Antibody Fv design against Alkalihalophilus pyruvate kinase

Target sequence, possibly a single domain of the enzyme: MEKYTVDRIEDGQMAVLLKRDDEKISKDVSLDDLPKGISEGDILSIRFDEQGNIVQAKILKVEKEAALKKANDLLEKLRNKNKKS

Starting heavy (HC) and light (LC) variable domains, each numbered sequentially: VH: DVQLQESGPSLVKPSQTLSLTCSVTGDSVTRGAWSWIRKFPGNRLEYMGYVSSRGRIYYNPSLKSRISITRDTSKNQYYLDLNSVTTEDTATYYCANRSLSYWGQGTLVTVSA VL: DIVLTQSPATLSVTPGNSVSLSCRASQSISKKVHWYQQKSHESPRLLIKFTSKLMSGIPSRFSGSGSGTDFTLSINSVETEDFGMYFCQQSEGYPSTFGGGTKLEIK

All structures and all effects of sequence changes described here are computed predictions, not measurements.

Round 1. HC A33->H replaces a CDR-H1 alanine that only grazes target E10. The modelled interface improves, and this design becomes the current lead. H33 hydrogen-bonds to target D7 and packs against R8 and V16, while HC R98 gains a hydrogen bond to target S26. The imidazole probably fills space that alanine leaves empty, with a polar edge suited to the aspartate.

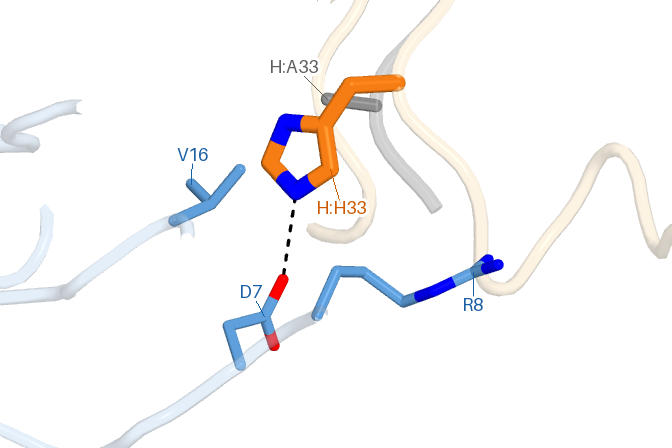
HC A33->H beside target D7, R8 and V16, with the old side chain in gray, the new one in orange and target residues in blue. These views use one predicted model apiece and draw its polar contacts as dashes; a bond that most other predictions lack is treated as absent in the text.

Round 2. LC E92->W/G93->Q changes adjacent CDR-L3 residues, neither in steady contact with the target. Together they improve the modelled interface and are carried forward. W92 lies against target Q51 and G52, whereas Q93 makes no lasting contact. A broad indole covering the loop at this glycine is a plausible explanation, though neither substitution is tested alone.

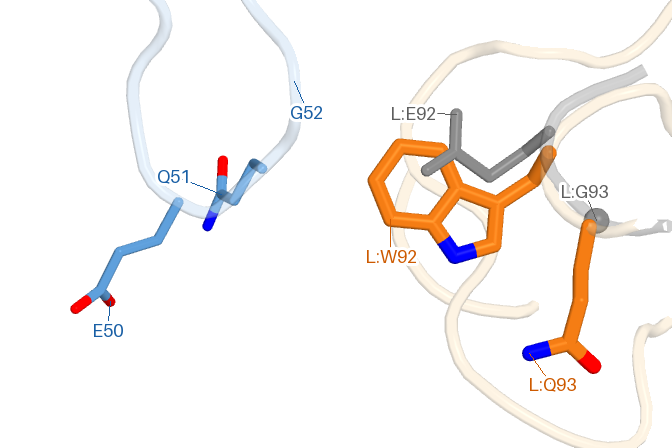
LC E92->W/G93->Q near target E50, Q51 and G52.

Round 3. HC R31->G/Y50->F comes with LC K49->R. In the current lead, the backbone of HC R31 (CDR-H1) hydrogen-bonds to target R8, HC Y50 (CDR-H2) brushes target S26, and framework LC K49 brushes target M14. The modelled interface is essentially unchanged, so the lead stays. G31 keeps the backbone bond, F50 has no steady partner, and R49 forms a salt bridge with target D11 and a hydrogen bond to Q13. These gains may be offset by lost CDR-H2 contacts with target D7, L18 and K24.

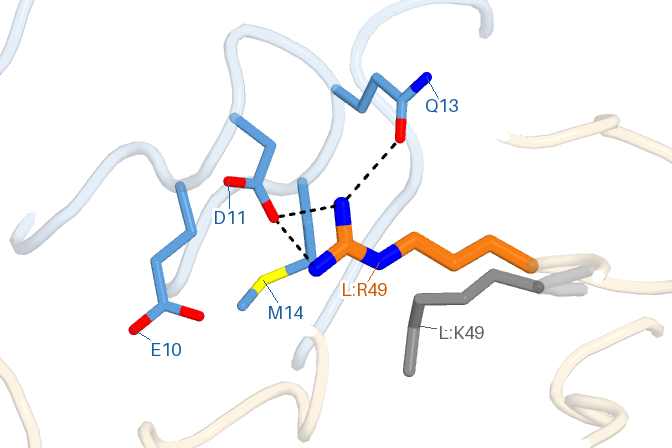
LC K49->R near target E10, D11, Q13 and M14.

Round 4. HC S53->Y and LC S30->G remove serines that hydrogen-bond, respectively, from CDR-H2 to target D7 and from CDR-L1 to the backbone of target Q51. The modelled interface deteriorates sharply, and the pair is dropped. The antibody can no longer be placed with confidence, so there are no new contacts to interpret. Tyrosine may be too large beside D7, or glycine may loosen CDR-L1.

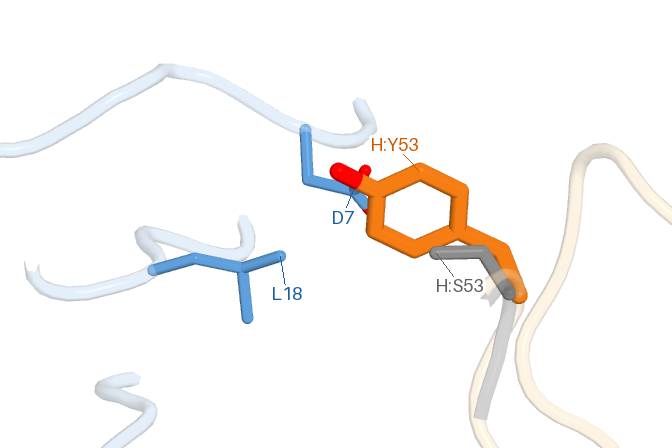
HC S53->Y laid onto the earlier design's pose, near target D7 and L18.

Round 5. HC S99->E alters a CDR-H3 serine that hydrogen-bonds to target E10 and D11, packs against E10 and M14, and also binds E10 through its backbone. This single substitution causes a large deterioration in the modelled interface and is not kept. No reliable pose emerges. The likely problem is a longer, negatively charged side chain beside acidic residues, where a compact hydroxyl can donate a hydrogen bond.

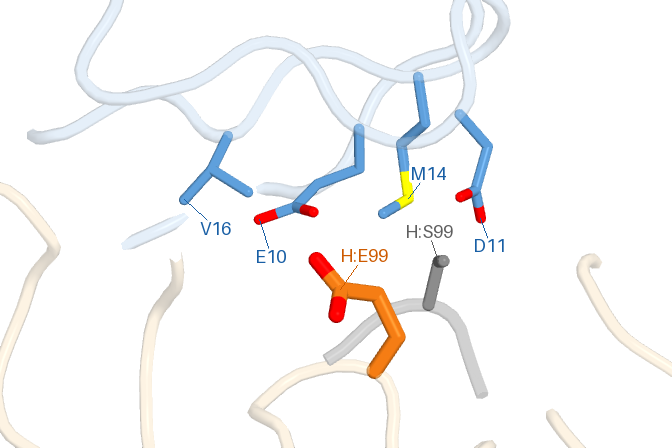
HC S99->E with target E10, D11, M14 and V16.

Round 6. HC Y58->L accompanies LC K32->S/Y94->F. HC Y58 (CDR-H2) and LC K32 (CDR-L1) hydrogen-bond to the backbones of target K24 and D28, respectively, while LC Y94 (CDR-L3) has no steady contact. The modelled interface improves, and all three enter the lead. L58 packs against K24, S32 preserves the bond to D28, and F94 lightly touches target K24 and S26. Elsewhere, the backbone of HC R98 gains a bond to target E10, although HC H33 loses its bond to target D7 and HC D27 its salt bridge with target R8. Nonpolar side chains may suit the aliphatic part of K24, but the contributions cannot be separated.

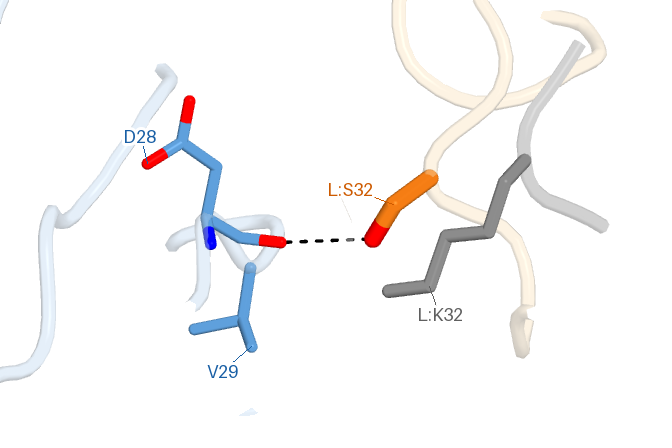
LC K32->S beside target D28 and V29.

Round 7. HC N97->K is paired with LC S30->Q. HC N97, in CDR-H3, hydrogen-bonds to target E10, while LC S30 rests on target G52 and bonds to the backbones of Q51 and G52. The modelled interface deteriorates, leaving the lead as it is. K97 forms a salt bridge with target D11 but also approaches the positively charged R8. Q30 exchanges the backbone bonds for contacts with target D33 and N53. Either charge repulsion or the looser hold on that loop could outweigh the gains.

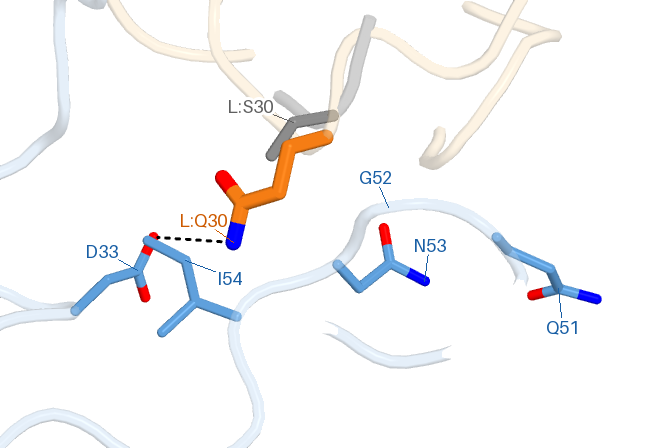
LC S30->Q near target D33, Q51, G52 and N53.

Round 8. LC K49->F/K53->H/F94->L changes a framework lysine packed on target Q13, a CDR-L2 lysine salt-bridged to target D32, and the phenylalanine skimming target K24 and S26. Here the modelled interface deteriorates greatly, and the set is discarded. F49 still meets Q13, H53 hydrogen-bonds to D32 and packs on target S30, and L94 loses steady contact. HC L58 also leaves target K24. Removing two positive charges near acidic residues may contribute, but the contacts do not single out a cause.

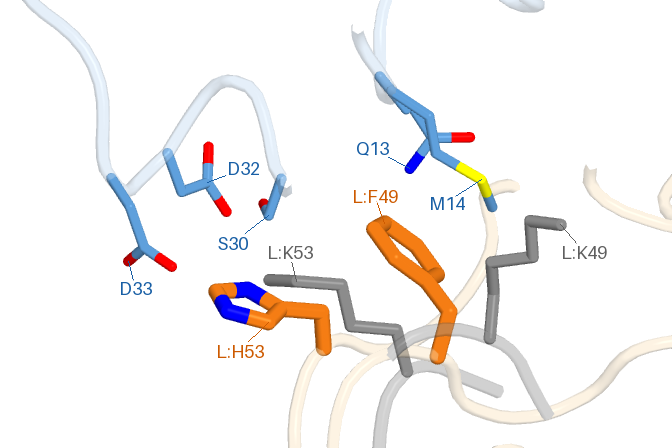
LC K49->F/K53->H near target Q13, M14, S30 and D32.

Round 9. LC S30->Y replaces only the CDR-L1 serine that holds the backbone of target Q51 and G52. The result is a steep deterioration of the modelled interface, so serine stays. Y30 packs on target V29, D33 and G52 and hydrogen-bonds to D33 and the backbone of target S30. However, the bonds to Q51 and G52 disappear, as does the one from HC R98 to target E10. With the glycine and glutamine variants, this suggests that the site needs a small polar side chain close to the loop.

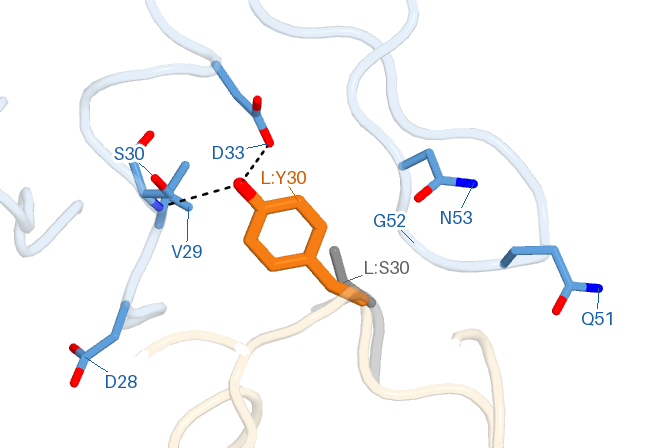
LC S30->Y among target V29, S30, D33, Q51 and G52.

Round 10. HC L58->E joins LC S91->K. HC L58 packs on target K24, and LC S91, in CDR-L3, packs on target D28 and binds both its backbone and its side chain. The modelled interface deteriorates, and neither is retained. E58 hydrogen-bonds to target S26 instead of pairing with K24. K91 keeps the backbone bond and packing but forms no salt bridge with D28. Opposite charges placed nearby do not necessarily pair, and the lost packing and serine hydrogen bond may account for the decline.

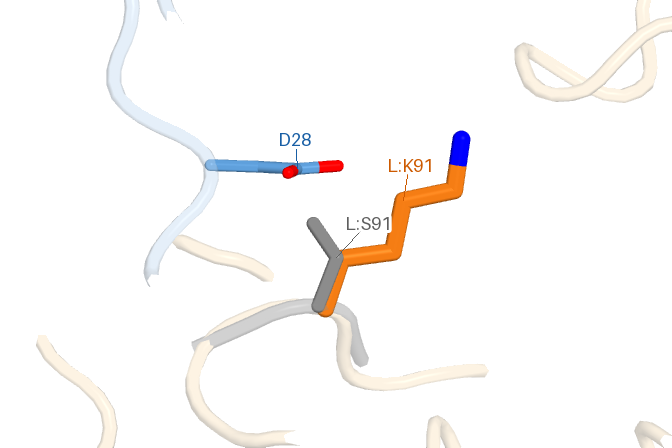
LC S91->K beside target D28.

Round 11. HC Y102->R is combined with LC S28->G/S91->N. HC Y102 (CDR-H3) grazes target D11, LC S28 (CDR-L1) packs on target Q51, and LC S91 grips target D28. The modelled interface deteriorates markedly, so the lead is unchanged. R102 still only grazes D11, and G28 loses contact. N91 hydrogen-bonds to D28 but gives up the backbone pairing and packing, while HC N97 and R98 lose bonds to target E10. Weaker anchoring by both chains is a likely reason.

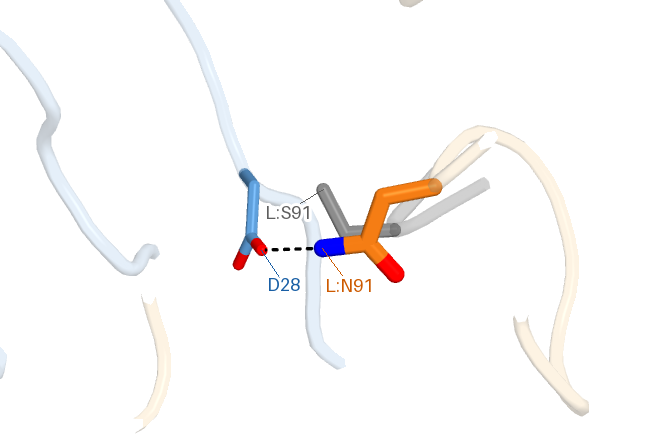
LC S91->N beside target D28.

Round 12. LC K31->H/K53->T replaces lysines in CDR-L1 and CDR-L2 that form salt bridges with target D33 and D32, respectively. The modelled interface holds about level, and the current lead stands. H31 hydrogen-bonds to D33, T53 just reaches target Q13, and LC S30 gains a bond to target N53. These salt bridges appear dispensable, perhaps because they are exposed to solvent. Losing the D32 bridge is therefore unlikely to explain round 8 by itself.

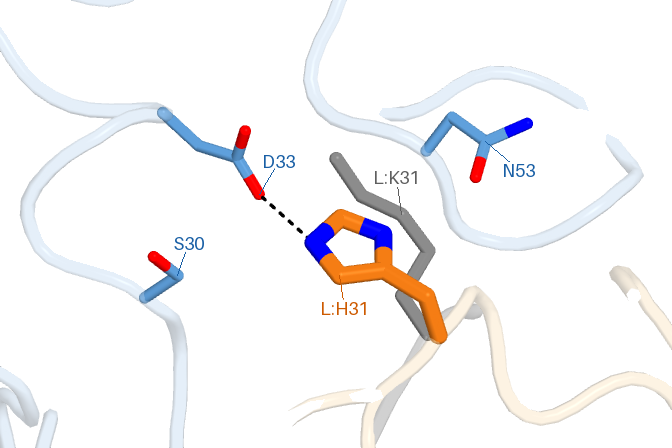
LC K31->H near target S30, D33 and N53.

Round 13. HC R98->F is made with LC S28->R. HC R98, in CDR-H3, forms a salt bridge with target D28, packs on V16 and binds E10 through its backbone; LC S28 rests on target Q51. A severe deterioration of the modelled interface follows, and both are dropped. The prediction settles on no dependable pose. Phenylalanine cannot offer D28 a countercharge, which is a plausible cause, although LC R28 may share responsibility.

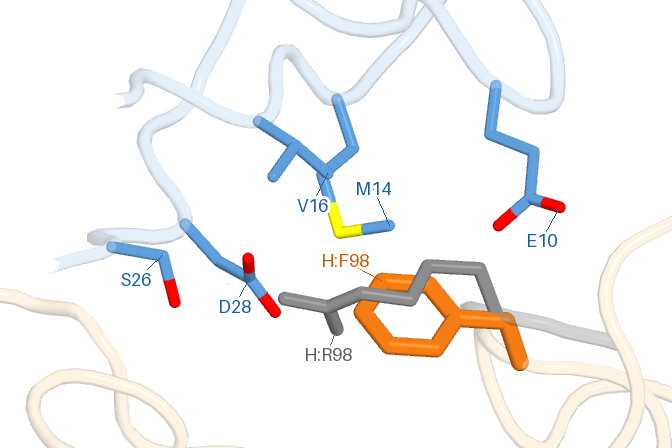
HC R98->F with target E10, M14, V16, S26 and D28.

Round 14. HC R56->P comes with LC I29->V. HC R56 (CDR-H2) forms a salt bridge with target D7 and packs on L18, while LC I29 (CDR-L1) only skims target Q51. The modelled interface improves, making this the current lead. P56 packs on target L18 and E23, and V29 has no steady contact. HC H33 regains its bond to target D7, LC S28 bonds to the backbone of target Q51, and LC F94 pairs backbone to backbone with target S26. Some bonds are lost, including HC N97 to target E10. Proline may stiffen CDR-H2 while presenting a nonpolar ring to L18, but its effect is not isolated.

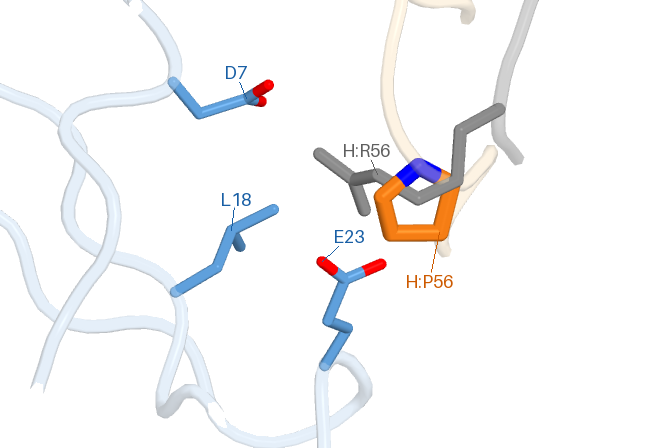
HC R56->P near target D7, L18 and E23.

Round 15. LC S28->R/S91->W replaces the serines that hydrogen-bond to target Q51 and D28, respectively. The modelled interface deteriorates substantially, and the serines stay. R28 packs on Q51 without the bond. W91 retains backbone pairing with D28 and bonds to target S26, but loses the side-chain bond to D28. LC F94 loses its pairing with S26, and HC P56 leaves target L18. The larger side chains may be displacing their neighbours.

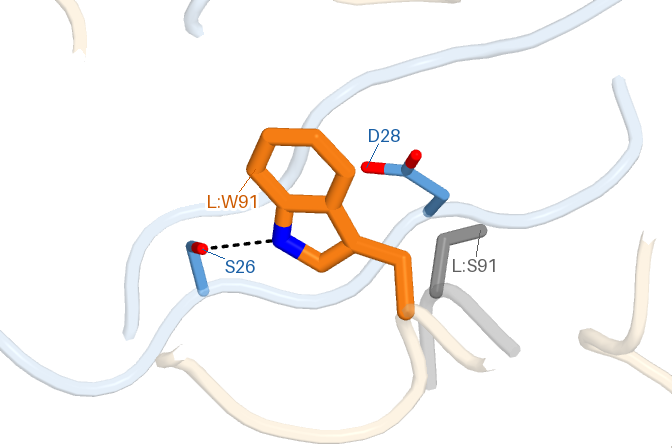
LC S91->W near target S26 and D28.

Round 16. HC G32->S is paired with LC F94->Y. HC G32 (CDR-H1) lightly touches target R8, and the backbone of LC F94 bonds to that of target S26. With these, the modelled interface deteriorates, and the lead is kept. HC S32 gains a hydrogen bond to R8, but LC Y94 only grazes S26. The lost backbone pairing may matter more than the new bond, though the serine could also strain CDR-H1.

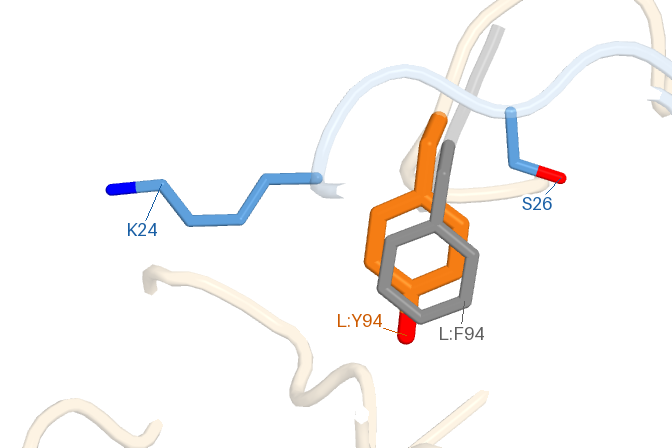
LC F94->Y near target K24 and S26.

The best design overall comes from round 14 and carries HC A33->H/R56->P/Y58->L and LC I29->V/K32->S/E92->W/G93->Q/Y94->F. Its modelled interface is confidently predicted and greatly improved over the start.

Final sequences: VH: DVQLQESGPSLVKPSQTLSLTCSVTGDSVTRGHWSWIRKFPGNRLEYMGYVSSRGPILYNPSLKSRISITRDTSKNQYYLDLNSVTTEDTATYYCANRSLSYWGQGTLVTVSA VL: DIVLTQSPATLSVTPGNSVSLSCRASQSVSKSVHWYQQKSHESPRLLIKFTSKLMSGIPSRFSGSGSGTDFTLSINSVETEDFGMYFCQQSWQFPSTFGGGTKLEIK

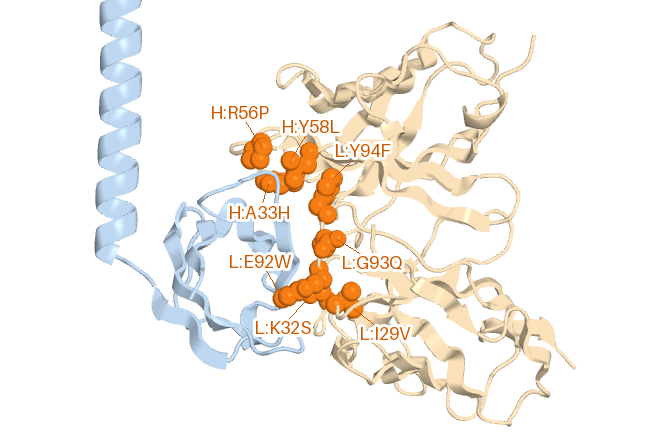
The whole final complex, with the target in pale blue, the binder in pale orange and side chains that differ from the start as orange spheres.

The predictions favor a binder anchored on two acidic sites. At target E10 and D11, they favor small hydrogen-bonding side chains, HC S99 and S101. At target D28, they favor the positive charge of HC R98 alongside the compact LC S91 and S32, with LC F50 packed across target M14 and D28 through S30. Around this core, histidine suits HC 33 beside target D7 and R8, and small polar residues suit LC 28 and 30 along the backbone of target Q51 and G52.

Nonpolar rings are favored nearby, although each was introduced with other substitutions: LC W92 against target K27, V29, F48 and G52, HC P56 against target L18, and LC F94 beside target S26. Salt bridges to target D32 and D33 appear optional.

The clearest things to avoid are an acidic residue at HC 99 and a bulky aromatic at LC 30. Combined substitutions also argue against enlarging LC S91 or HC S53, or removing the charge of HC R98. Close-fitting serines and their hydrogen bonds are generally worth keeping, even when a larger side chain would reach more of the target.